A surface made of a strand, helices and loops poses a mixed chemical problem: nonpolar side chains need covering, while polar groups need partners to replace the water they lose. Our example is the C-terminal domain of an erythromycin biosynthesis protein CIII-like protein from Anaerolineales, paired with an 81-residue minibinder. All structures and binding effects here are computed, and none has been tested experimentally.

Target: MVIHHGGAGTTSAGLRAGIPNIVVPFTADQPFWGSRVFASGAGPKPILVKNLSVEKLAQAIVEAESNVIRQQAQAIGQVIRGEDGVGEAIRLIESYVFEFENPD

Starting binder: MSERLKKIKFGFEKDSADSPEDKELIAVRFALENGKPEIADELAKRYLGGVSKEEVKEYLDKMDSIFSATVKYLDEKEANQ

Each variant is compared with the template, the best design so far. Mutations always belong to the binder.

## Positions 10, 30, 70 and 74

What happens with F10L, F30K, T70A and L74V together? F10 touches the target's I3, T70 its L57 and A58, and L74 its A58 and I61; F30 has no steady partner. Predicted affinity increases, and this variant becomes the template. The smaller residues keep those contacts, and V74 adds the target's V62. The helices may fit more closely, though the credit cannot be divided.

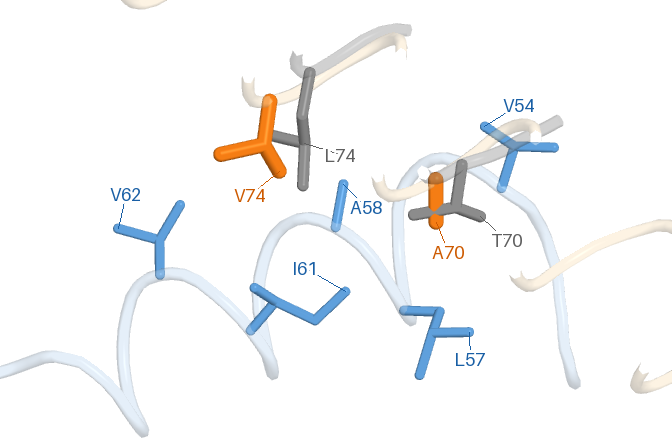
T70A and L74V beside the target's L57, A58, I61 and V62, with old side chains gray, new ones orange and target residues blue. These views use one predicted model apiece and draw its polar contacts as dashes; the text follows the consensus of the predictions, so the two can differ.

## Positions 9, 59, 62 and 70

How do K9A, Y59L, K62A and A70V fare? K9 pairs with the backbone of the target's M1 and I3, Y59 contacts its H5, V24, F26 and V49, K62 hydrogen-bonds to its V49, and A70 meets its L57 and A58. Predicted affinity decreases sharply. No reliable binding arrangement emerges, so the cause stays open.

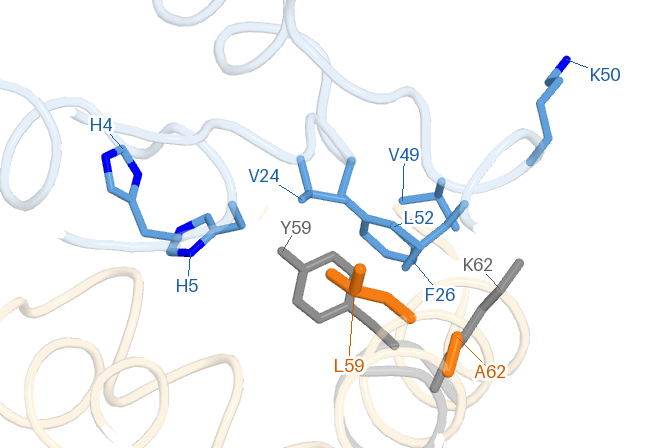
Y59L and K62A near the target's H5, V24, F26 and V49.

## Position 8

Does branching matter in I8L, where isoleucine rests against the target's M1, I3 and I61? Predicted affinity is essentially unchanged, and the template stays. Leucine reaches the same partners, suggesting that either shape serves this greasy patch.

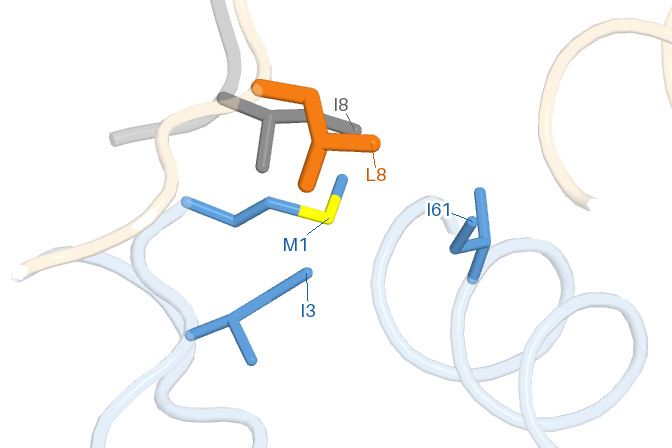
I8L with the target's M1, I3 and I61.

## Position 59

What does Y59R do? Tyrosine lies against the target's H5, V24, F26 and V49 and hydrogen-bonds to the V24 backbone. The variant is expected to be a weaker binder and is dropped. The binder shifts, and arginine bonds to the target's F26 backbone but loses H5 and V24. A flexible, charged chain probably fills this site less well than a ring.

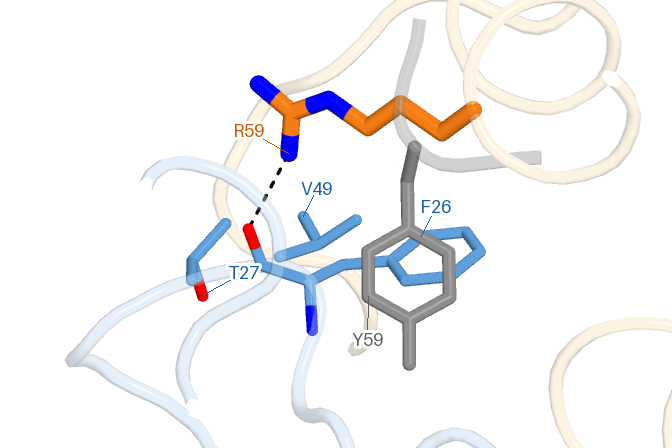
Y59R with the target's F26, T27 and V49, the old binder laid onto the new pose.

## Positions 56, 59, 62 and 73

What of V56Y, Y59F, K62V and Y73M? V56 grazes the target's F26, Y59 sits between its H5, V24, F26 and V49, K62 bonds to its V49 backbone, and Y73 touches its A58. Predicted affinity decreases, so the template stands. In a shifted pose, Y56 and M73 gain contacts, but F59 misses the target's H5 and V24, and V62 has no steady partner. Those losses may outweigh the gains.

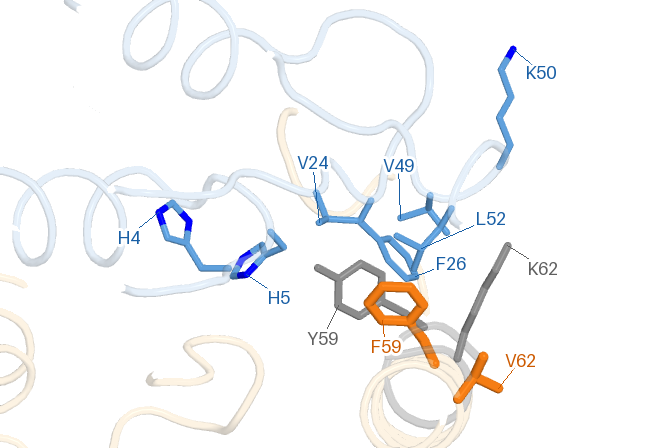
Y59F and K62V near the target's H5, V24, F26, V49 and L52.

## Position 69

A69 touches the target's V54; what follows from A69V? Predicted affinity holds about level, and alanine stays. Valine finds only the same partner, so its extra carbons apparently add little.

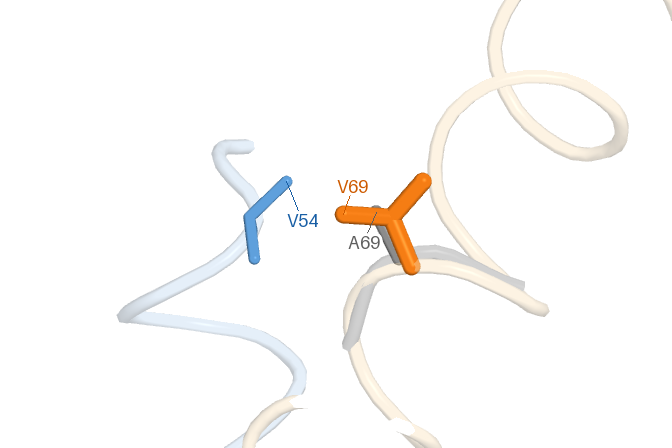
A69V beside the target's V54.

## Positions 5, 11 and 16

Where do L5Y, G11P and S16N lead? Only G11 has a steady contact, a backbone hydrogen bond with the target's I3. This variant is expected to be a stronger binder and becomes the template. Proline gives up that bond but lies against the target's V2, H4 and T10, while the binder's D18 and S19 gain contacts. The ring may both fill space and stiffen the loop, although it is not tested alone.

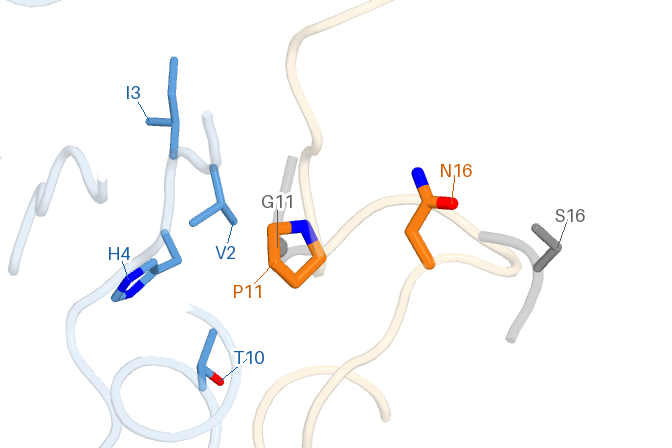
G11P and S16N with the target's V2, I3, H4 and T10.

## Positions 11, 59 and 63

What comes of P11G, Y59L and M63F? P11 covers the target's V2, H4 and T10, Y59 reaches its H5, V24, F26 and V49, and M63 touches its V24. Predicted affinity decreases, and we keep the template. Glycine recovers the backbone bond and F63 finds the target's I3 and L52, but L59 reaches only its F26 and V49. Losing the rings at 11 and 59 plausibly costs more.

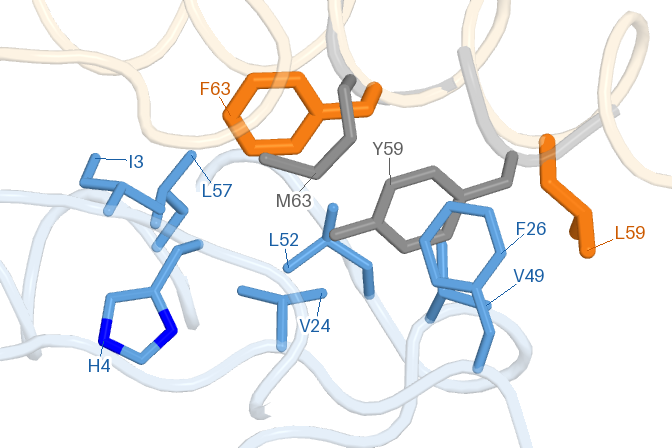
Y59L and M63F near the target's I3, V24, F26, V49 and L52.

## The hydroxyl at 59

And Y59F alone, removing the hydroxyl from a residue that hydrogen-bonds to the target's V24 backbone? Predicted affinity increases, giving a new template. The ring keeps the target's H5, V24, F26 and V49, while the binder's E55 and V56 now meet F26 and its E58 meets V49. Perhaps the bond never repaid the cost of stripping water from the hydroxyl. The earlier decrease involving Y59F probably reflects its companions.

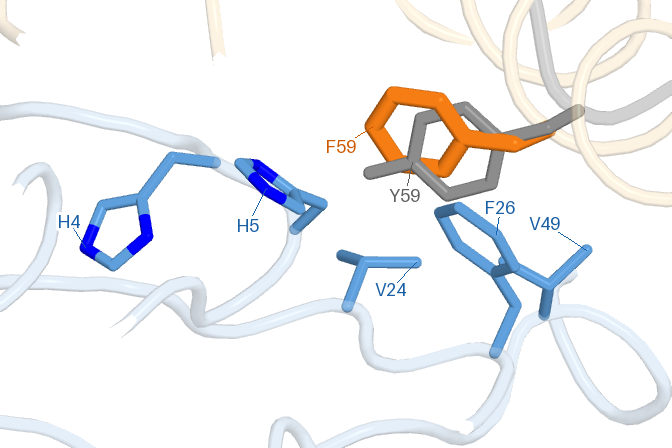
Y59F among the target's H4, H5, V24, F26 and V49.

## Positions 7, 9 and 55

Suppose we make K7V, K9F and E55K? K7 brushes the target's M1, K9 pairs with its M1 and I3 backbone, and E55 touches its F26. We get what is expected to be a much weaker binder, and discard it. The pose shifts, with the binder's K6 and I8 taking over the backbone bonds, and K55 nearly loses contact. The strand pairing seems to have slipped out of register.

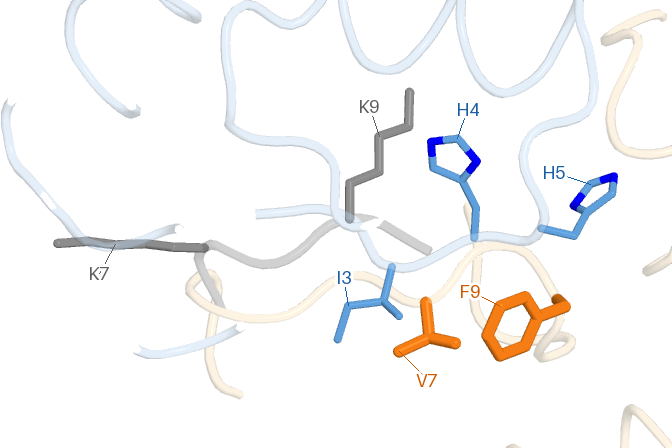
K9F and K7V with the target's I3, H4 and H5, the old binder laid onto the new pose.

## Positions 8, 11, 18 and 70

How does the site take I8V, P11N, D18I and A70G? I8 meets the target's M1, I3 and I61, P11 its V2, H4 and T10, D18 its A13, and A70 its V54, L57 and A58. Predicted affinity decreases, leaving the template in place. V8 keeps its partners and I18 gains some, but N11 covers less and G70 hardly reaches the target. Glycine may also loosen the binder's helix.

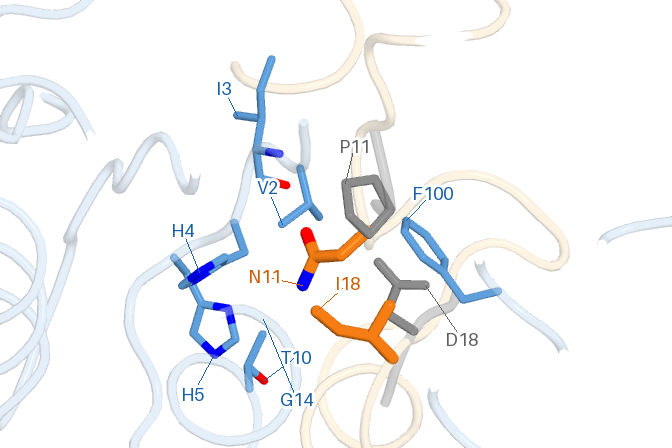
P11N and D18I near the target's V2, I3, H4 and T10.

## Positions 4, 48 and 69

What about R4K, L48F and A69N? R4 forms a salt bridge with the target's E65, L48 grazes its A28, and A69 touches its V54. Predicted affinity decreases greatly, and none is kept. F48 reaches the target's F26, but the shorter K4 loses the bridge and N69 sets a polar amide against valine. Either could be costly.

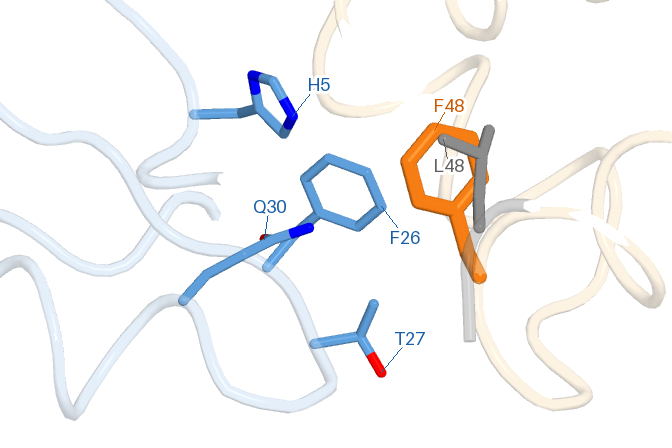
L48F near the target's H5, F26, T27 and Q30.

## Position 49

What does one methyl group do in G49A, at a loop glycine that only skims the target's A28? The variant is expected to be a far weaker binder and is set aside. Its placement becomes uncertain, and contacts offer no explanation. The loop may need backbone angles that favor glycine, or lack room for a side chain.

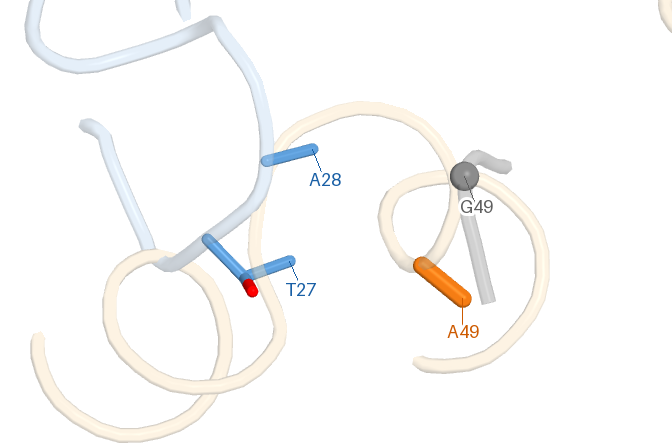
G49A with the target's T27 and A28, the variant laid onto the template's pose.

## Position 74

V74 meets the target's A58, I61 and V62; what if V74L restores the original residue? Predicted affinity decreases, so valine stays. Leucine loses the target's V62, and contacts elsewhere rearrange. This isolated change suggests that the compact side chain fits better between the helices.

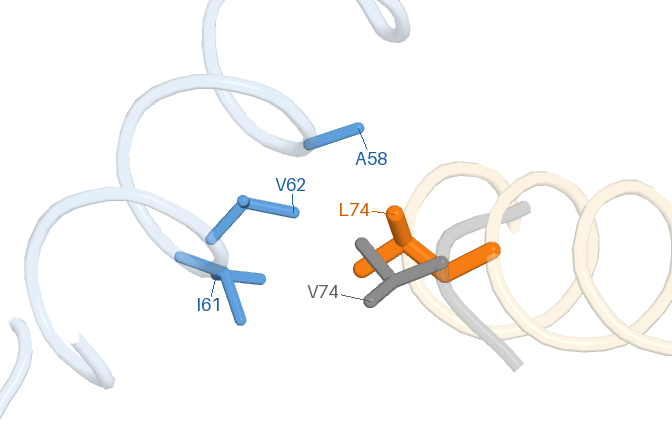
V74L against the target's A58, I61 and V62.

## Positions 22, 49, 59 and 71

How do D22E, G49A, F59W and V71I combine? D22 hydrogen-bonds to the target's T10, F59 contacts its H5, V24, F26 and V49, and G49 and V71 skim its A28 and I61, respectively. Predicted affinity decreases steeply, and the template remains. The model finds no dependable pose. Since G49A does this alone, we learn little about the others.

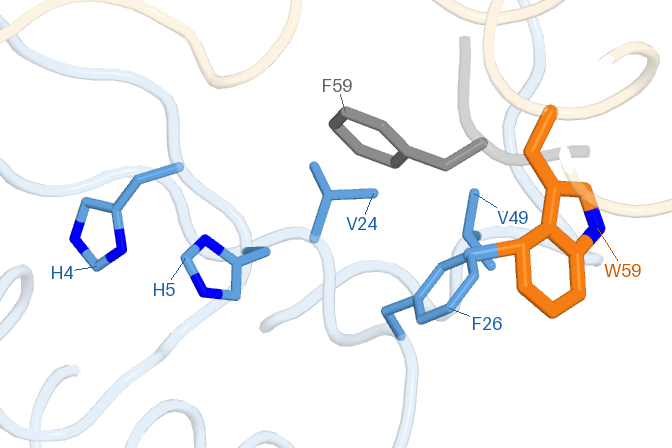
F59W near the target's H5, V24, F26 and V49.

## Positions 12, 25 and 59

What results from F12Y, L25A and F59Y? F12 brushes the target's I3, L25 covers its H5 and F26, and F59 shares those two along with V24 and V49. A much weaker binder is expected, and we pass over it. Y59 regains its hydrogen bond, but the neighboring contacts gained with phenylalanine vanish, and A25 loses touch. Uncovering the target's rings probably compounds the hydroxyl's cost.

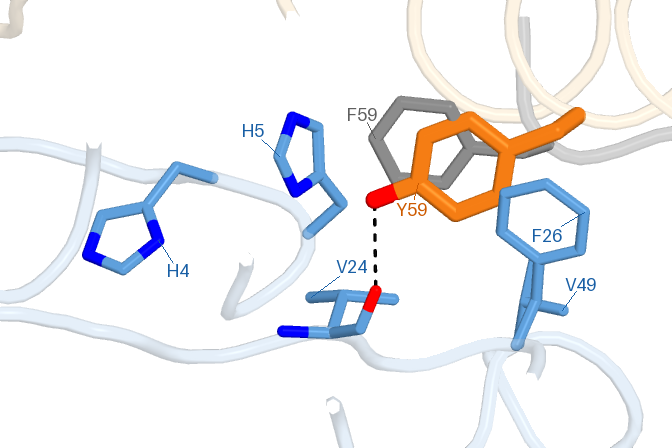
F59Y with the target's H5, V24, F26 and V49.

## Positions 58, 62 and 69

Where do E58D, K62Y and A69G leave us? E58 touches the target's V49, K62 bonds to that residue's backbone and lies along it and L52, and A69 meets the target's V54. Predicted affinity decreases markedly, so nothing carries forward. Y62 bonds to the target's L52 instead, D58 loses contact and G69 nearly does. Exposing the two valines is a likely cost.

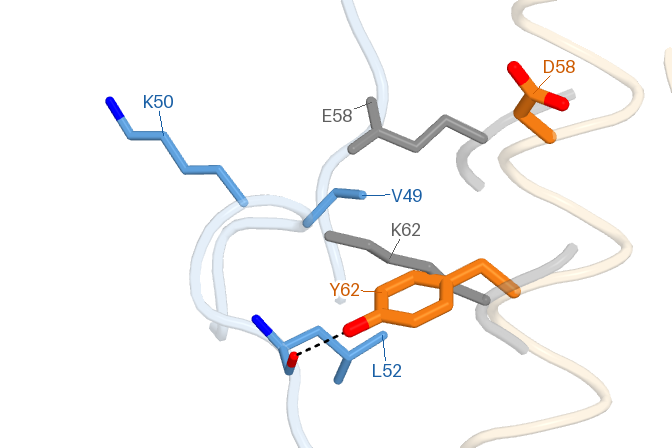
K62Y and E58D beside the target's V49, K50 and L52.

## Positions 8, 58 and 62

What if E58D comes with I8A and K62R? I8 covers the target's M1, I3 and I61, while E58 and K62 both lean on its V49. This variant is expected to be a far weaker binder and is not adopted. R62 bonds to the target's V49 and L52 backbone, but A8 retains only M1 and D58 again falls short. An extra hydrogen bond apparently cannot offset the lost nonpolar contact.

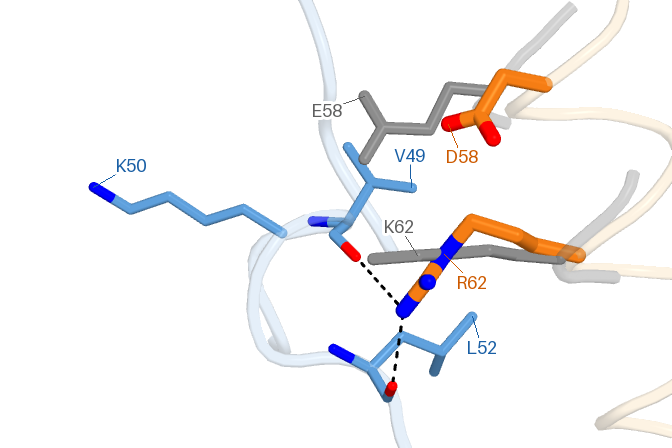
K62R and E58D beside the target's V49, K50 and L52.

## Positions 7, 9, 11 and 12

How does the strand pairing respond to K7D, K9I, P11L and F12D? K7 and F12 graze the target's M1 and I3, respectively, K9 bonds to both, and P11 covers its V2, H4 and T10. Predicted affinity decreases sharply, and the template is retained. I9 keeps the backbone bonds and D7 and L11 add more, yet L11 loses the target's V2 and T10, and the binder's D18 and S19 lose contacts. The loop's shape may matter more than added bonds.

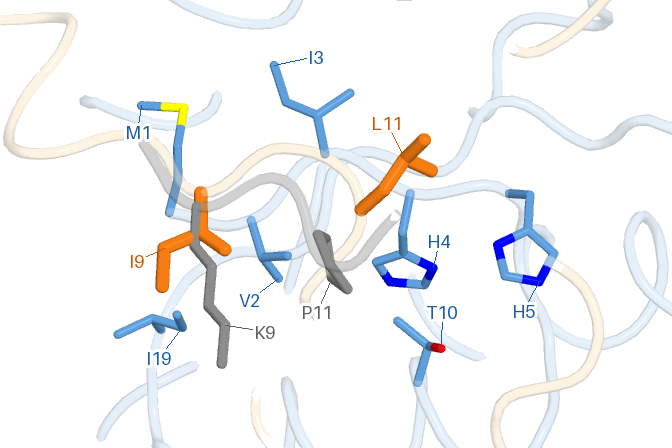
K9I and P11L along the target's M1, V2, I3, H4 and T10.

## What the target wants

The best design overall carries L5Y, F10L, G11P, S16N, F30K, Y59F, T70A and L74V. It is expected to be a much stronger binder than the start, and its interface is modeled with confidence.

Final binder: MSERYKKIKLPFEKDNADSPEDKELIAVRKALENGKPEIADELAKRYLGGVSKEEVKEFLDKMDSIFSAAVKYVDEKEANQ

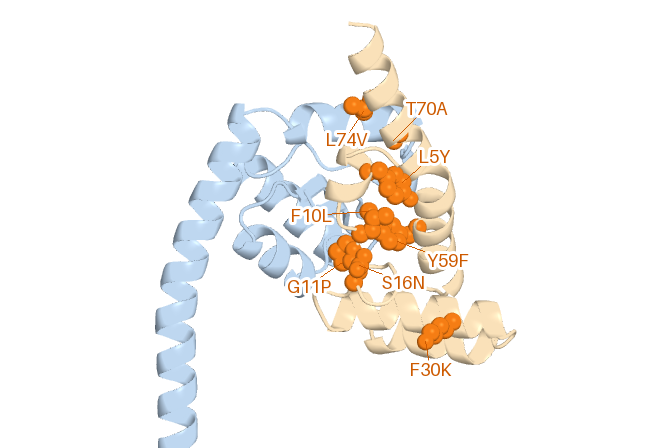
The final complex, with the target pale blue, the binder pale orange and the side chains that differ from the start as orange spheres.

Along the target's strand, the predictions favor isoleucine or leucine at binder position 8 and backbone pairing through position 9. Proline at 11 and arginine at 4, facing the target's E65, also appear useful, though neither is tested alone.

Around the target's H5, V24, F26 and V49, they favor phenylalanine at binder position 59 over tyrosine, and tyrosine over arginine. Grouped mutations suggest keeping the binder's L25, E58 and K62 around that ring. Against the target's helix from V54 to V62, they favor compact nonpolar residues alongside the binder's I66: alanine or valine at 69, probably alanine at 70, and valine at 74.

The predictions argue against replacing the binder's G49 with alanine and, more tentatively, against glycine in its contacting helix, shortening side chains that cover nonpolar patches, or trading that coverage for extra hydrogen bonds.